# Changing a nanobody against a FAS1-like dehydratase domain

The starting design is a nanobody that sits across several strands and neighbouring loops of its target, a FAS1-like dehydratase domain-containing protein from a Marinimicrobia bacterium. Every structure and every shift in binding described here is computed, not measured.

Target sequence: MNQNSVGKIYPTFKYEVGLEKIFEYARATLSTNPYCTDPEYATQSHYGTVVAPPTFAAAYCYQALRNVFEDKELAMNIPRIVHGEQTFEFGEVVKSGDTISTTVTITDIIEKENKKGLKNQLLIMTTESVNQGGELVCIGRWTLVEKGSE

Starting nanobody: QVQLQESGGGLVQPGGSLRLSCAASGFTFSSANMYWVRQAPEKGLEWVSTIIAANGDTYYKDSVKGRFTVSRDNAKNTLYLQMNSLKPEDAAQYYCAKVHVTRDERTGDYNPYLYRGQGTQVTVSS

The two are predicted to dock like this:
């Protein structure tokens, strides 16, 4: 991967949070949280509507992260890419009907040797996601591993 | 060695104006989303305004919309908050902020968080 891409910022991507997408996500992740799965329960709450579970960040960040994969200047070797760790720091809750704007930055590209002596490159990305009011809803750290060759 | 230094605070009468400045160094300013937050005595931190680096979009807390304007000068590495029609409820310590990432050298983990400067005091009184 191209080390000169460290610090590169990608175009902001807007994701519209749909009620049915929250239900699909909650169902796929086996969530029983009534704030995410039961509209009557959620509308009677202080939220006033269905809310997305915190891990819904994977859904609203996905297209913004694709801009990094499609960046030819980064020179990523896609066939050698495996998914690494991801962590999140959450702010304001995400509600049905929100529009989430996500910015992706390349935080670092580092070399790391695994237990087998292969020299891998780690791509560290940071996502910043804000709602339609501009309030921060999530900061994400995303790690991809490009496996090295002997 | 990220540094954010706020200035331009002071004492004004209700209805007055102030322009806050935030001098930034130690990072690529033109690539950073920037935030204004404030804290009144014995209260939590309150978000005020956001400016997005990639497209220049600006956002405001409802109670300041139409009175406050966030802007940036990338050539001077400076963020601004123009505050007009100030009210007693606007009195607070004002901070500029950005998402910053530290690396734990022991674990190699990257820890993102909202970094802010030392702030500048805005006081609104007759």

Residues are numbered sequentially along each chain, not by an antibody scheme. In the binder's CDR1, N33 and Y35 hydrogen-bond to target T103 and E128, respectively. Framework W47, with T50 and Y59 of CDR2, meets the target loop around G134. In CDR3, V99, V101 and P112 rest on the strands, while Y110 hydrogen-bonds to target D108 and R141.

Each mutant is compared with the reference, the best design so far, which is initially this nanobody.

## V99→W

V99 in CDR3 lies against target E128 and I139. What happens when it becomes a much larger tryptophan?

Result: The mutant ranks far worse, and no reliable binding pose emerges. The space that holds valine probably cannot take an indole ring.

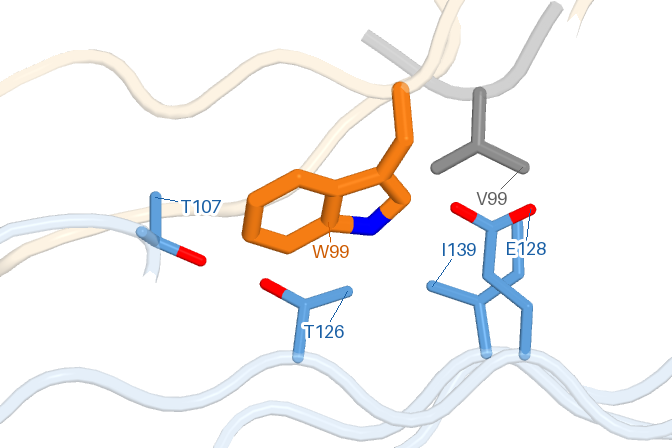
V99→W near target T107, T126, E128 and I139, with the old side chain gray, the new one orange and target residues blue. These views use one predicted model apiece and draw its polar contacts as dashes; the text counts only contacts that most of the models share.

## I52→V

I52 in CDR2 only grazes target T12 and V130. Does shortening it by one carbon matter?

Result: Computed binding goes down sharply, and the nanobody cannot be placed with confidence. Such light contacts hardly explain the loss; isoleucine's shape may help support CDR2.

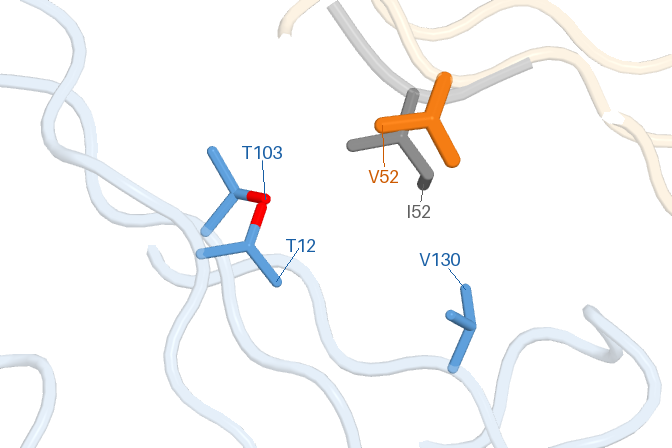
I52→V beside target T12, T103 and V130.

## V101→L and P112→W

In CDR3, V101 rests on target T107 and T126, and P112 on target I139 and R141. How do larger hydrophobic residues fare at both sites?

Result: The pair is predicted to be strongly deleterious, leaving the pose uncertain. Crowding or the loss of proline's rigidity could be responsible, but neither change can be singled out.

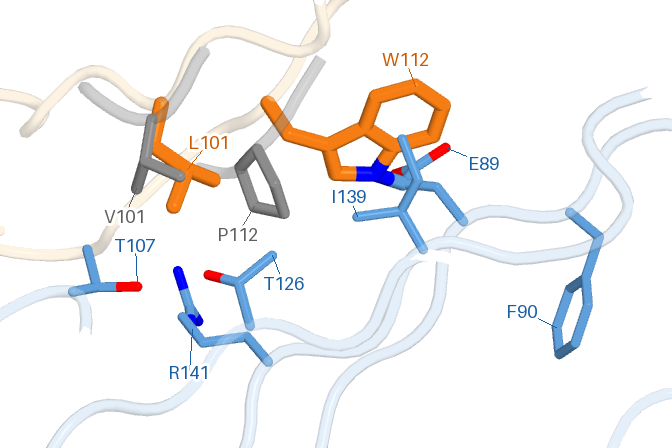
V101→L and P112→W with target E89, F90, T107, T126, I139 and R141.

## N55→P

N55 in CDR2 has no lasting contact with the target. What does a proline do here?

Result: This mutant ranks better and becomes the reference. P55 brushes target T12, while binder V101 loses its packing on target T126. These contacts offer little explanation, though proline restricts the backbone and may steady the CDR2 turn in this design.

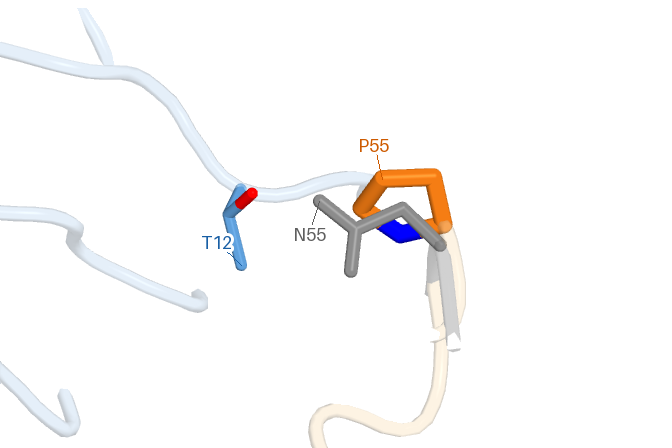
N55→P next to target T12.

## A54→N and P55→D

The backbone of binder A54 hydrogen-bonds to that of target T12, which binder P55 touches lightly. What if both positions become polar?

Result: The mutant is far inferior by the score and has no dependable pose. Together the changes may reshape the turn and disturb the backbone pairing, though their separate effects are unknown.

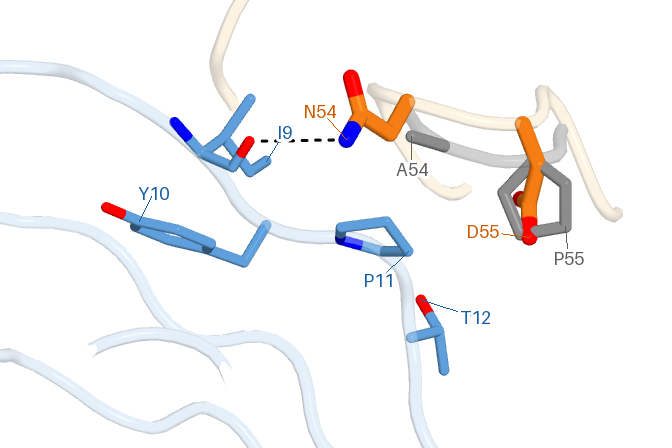
A54→N and P55→D alongside target I9, Y10, P11 and T12.

## R103→N

The binder's R103, in CDR3, makes no consistent target contact. How does a shorter, uncharged asparagine compare?

Result: It ranks far worse. N103 also stays out of steady contact, and binder Y35 gains packing on target L136, so the contacts do not account for the drop. Arginine might support the loop or complement the acidic target from a distance.

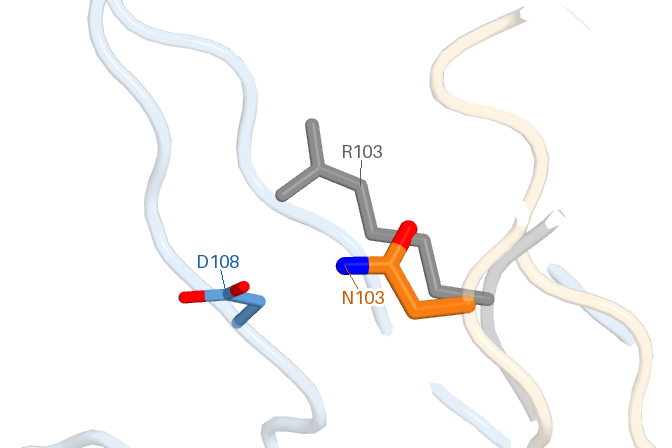
R103→N shown with target D108.

## L114→V

L114 in CDR3 makes glancing contact with target L136 and I139. What follows from trimming it to valine?

Result: Computed binding goes up, and V114 joins P55 in the reference. Valine skims the same target residues, while binder P112 stops packing on target R141. With no new contact to credit, one possibility is that a β-branched residue suits the base of CDR3.

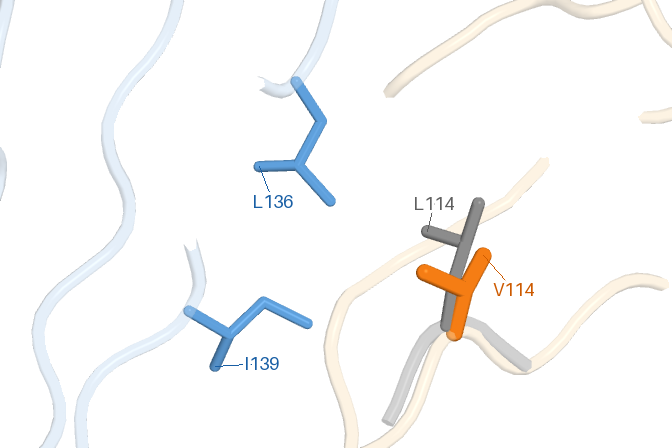
L114→V near target L136 and I139.

## V99→T and Y113→F

Binder V99 sits against target E128 and I139, and binder Y113 just reaches that same isoleucine. What comes of adding a hydroxyl at the first position and removing one at the second?

Result: The combination ranks far worse, without a trustworthy pose. Either a polar group in valine's place or the missing tyrosine hydroxyl could be the cause.

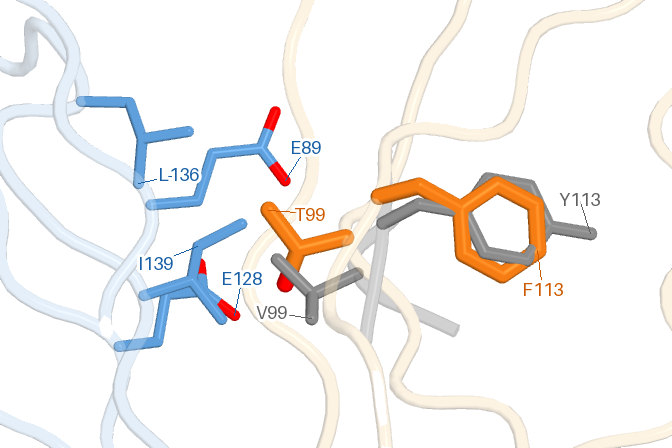
V99→T and Y113→F among target E89, E128, L136 and I139.

## P112→Q

Binder P112 now packs only against target I139. How does a flexible, polar glutamine do in its place?

Result: The change is predicted to be strongly deleterious here. Q112 still lies on target I139 but adds no hydrogen bond to the target. Elsewhere, binder D57 loses a salt bridge to target K14, and binder Y59 a hydrogen bond to target S101. Binder W47 leaves target L136 for G133 and G134, and Y59 also meets target G133. These distant differences suggest that the whole nanobody settles less favorably.

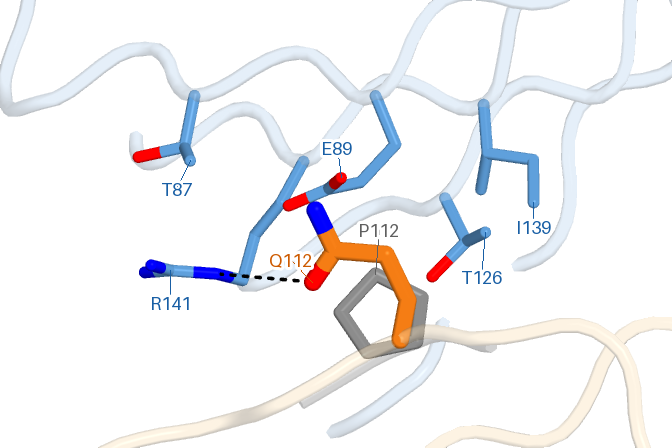
P112→Q with target T87, E89, T126, I139 and R141.

## Y113→F

Y113 in CDR3 has only a faint contact with target I139. What if losing its hydroxyl is the sole change?

Result: Computed binding goes down steeply, and no convincing pose remains. The hydroxyl may help organize CDR3. This change could account for the loss when it was paired with V99→T, so the effect of that threonine stays unknown.

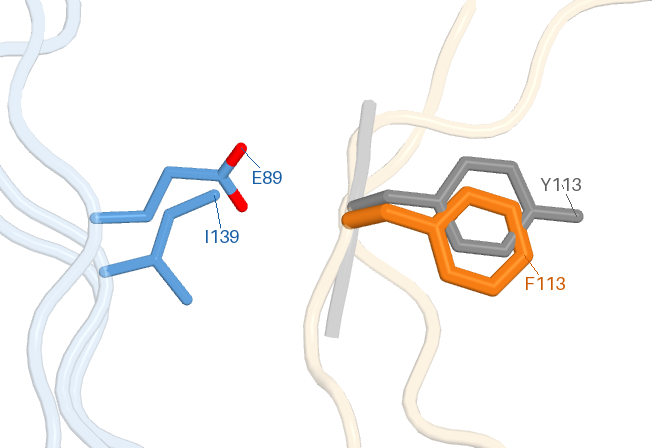
Y113→F beside target E89 and I139.

## Y35→F and I52→R

Binder Y35 hydrogen-bonds to target E128 and leans on target V130, while binder I52 grazes target T12 and T103. How do phenylalanine and arginine serve in these places?

Result: By the score the mutant is greatly inferior, and its placement is unresolved. Phenylalanine cannot make the hydrogen bond, and arginine brings length and charge where a hydrophobic residue sat. Either or both may matter.

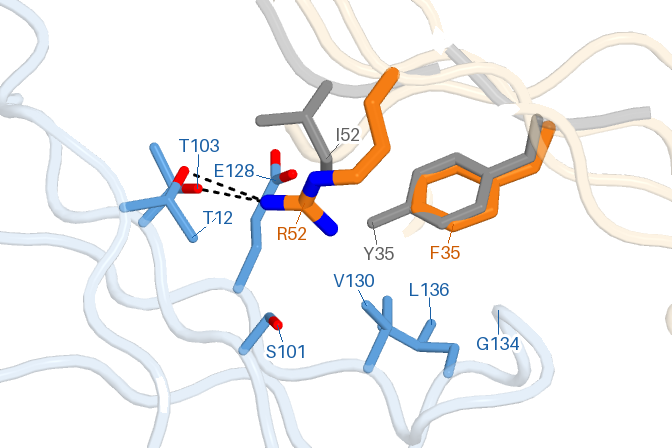
Y35→F and I52→R with target T12, S101, T103, E128, V130, G134 and L136.

## P55→N and P112→Q

Binder P55 brushes target T12, and binder P112 rests on target I139. What happens when the first returns to asparagine and the second becomes glutamine?

Result: The pair is predicted to be beneficial, so the reference now carries N55, Q112 and V114. Q112 hydrogen-bonds to target T87 and R141 and packs against target E89, I139 and R141, while N55 still only brushes target T12. Binder N33 gains a hydrogen bond to target E128, and binder Y35 and Y110 gain packing on target L136 and R141, respectively. Binder A54 loses its backbone bond to target T12.

Glutamine's amide seems to suit this largely polar patch. Yet the same glutamine ranks far worse alongside P55, so its value depends on position 55. Perhaps a more flexible CDR2 lets the nanobody settle where Q112 can reach its partners.

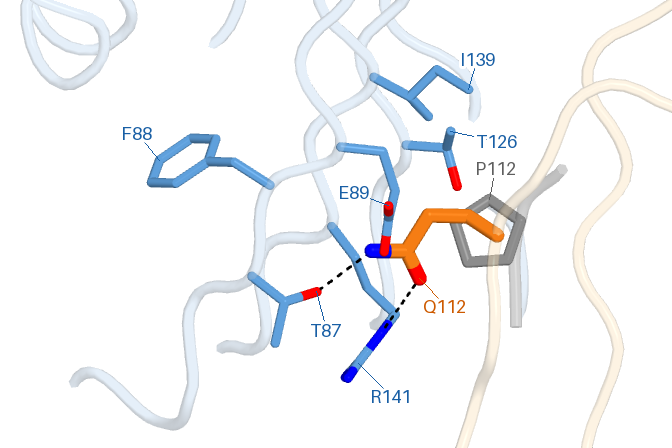
P112→Q amid target T87, F88, E89, T126, I139 and R141.

## I52→K

Binder I52 remains in slight contact with target T12 and T103. What does a lysine do near these polar residues?

Result: The mutant ranks far worse and yields no credible pose. With valine and the arginine-containing pair also faring badly, the position appears to need isoleucine's particular hydrophobic bulk.

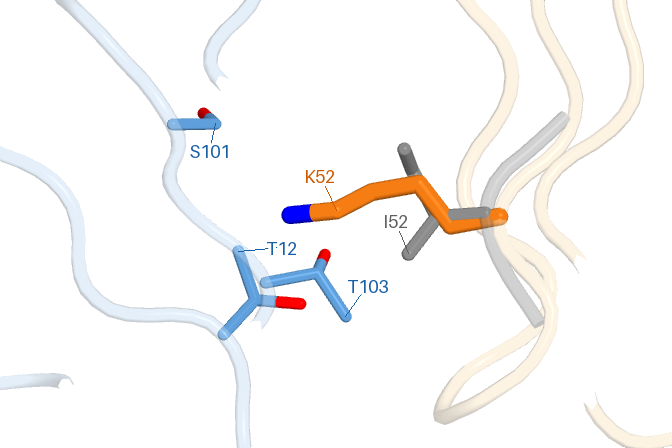
I52→K laid onto the reference pose, with target T12, S101 and T103.

## R103→T

Binder R103 now just touches target I110. How does a small, β-branched threonine compare?

Result: Computed binding goes far down, with no well-defined pose. As with asparagine, both length and positive charge are lost, and either may matter more than the sparse contact suggests.

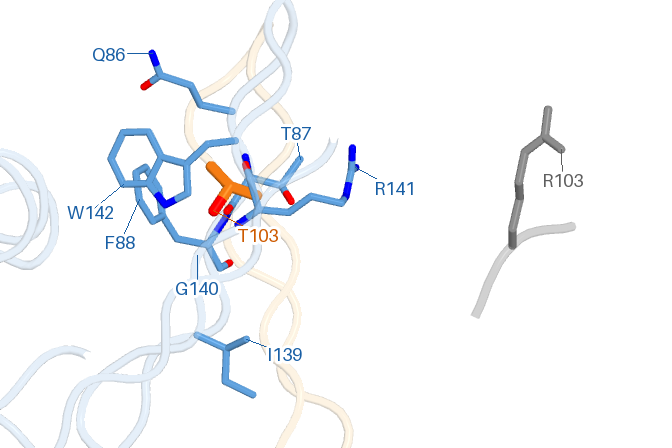
R103→T laid onto the reference pose, with target residues including T87, F88, I139 and R141.

## A54→S

A54 in CDR2 lies against target I9. What is the effect of giving it a hydroxyl?

Result: The change is predicted to be about neutral, and the reference keeps alanine. S54 retains the packing and hydrogen-bonds to target T12, but binder N33 loses its bond to target E128. The gain and loss may cancel.

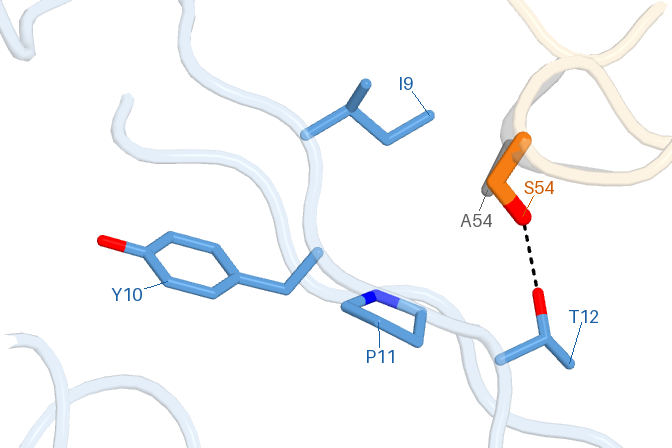
A54→S alongside target I9, Y10, P11 and T12.

## The final design and what the target wants

The best design overall differs from the start by P112→Q and L114→V, with N55→P having been adopted and then reversed. It ranks far better than the starting nanobody, and its interface is predicted with confidence.

Final nanobody: QVQLQESGGGLVQPGGSLRLSCAASGFTFSSANMYWVRQAPEKGLEWVSTIIAANGDTYYKDSVKGRFTVSRDNAKNTLYLQMNSLKPEDAAQYYCAKVHVTRDERTGDYNQYVYRGQGTQVTVSS

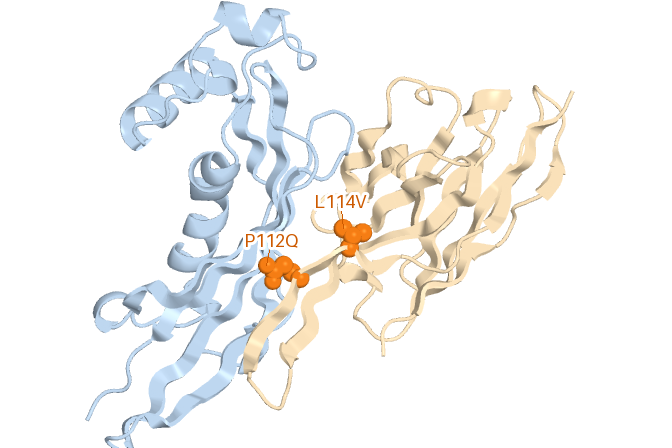
The final complex, with the target pale blue, the binder pale orange and the side chains from P112→Q and L114→V as orange spheres.

The predictions favor a binder that offers hydrogen-bonding side chains to the target's polar strands. Binder N33 and Y35 engage target E128, Y110 engages target D108, and Q112 reaches target T87 and R141. Small hydrophobic residues lie between them, with V99 against target L136 and I139, and V101 against target T107 and T126. The binder's aromatic W47 and Y59, together with T50, cover the target loop from Q132 to L136. Nearby, binder A54 meets target I9, and acidic D57 pairs with target K14. Several of these positions are never varied, so their roles rest on modelled contacts alone.

At the binder's lightly touching positions, the predictions favor valine at 114 and keeping I52, R103 and Y113. They weigh against tryptophan at 99, enlarging 101 and 112 together, combining N54 with D55, and pairing Q112 with P55. A residue with little target contact can still matter greatly, and a change has to be judged in the sequence that will carry it.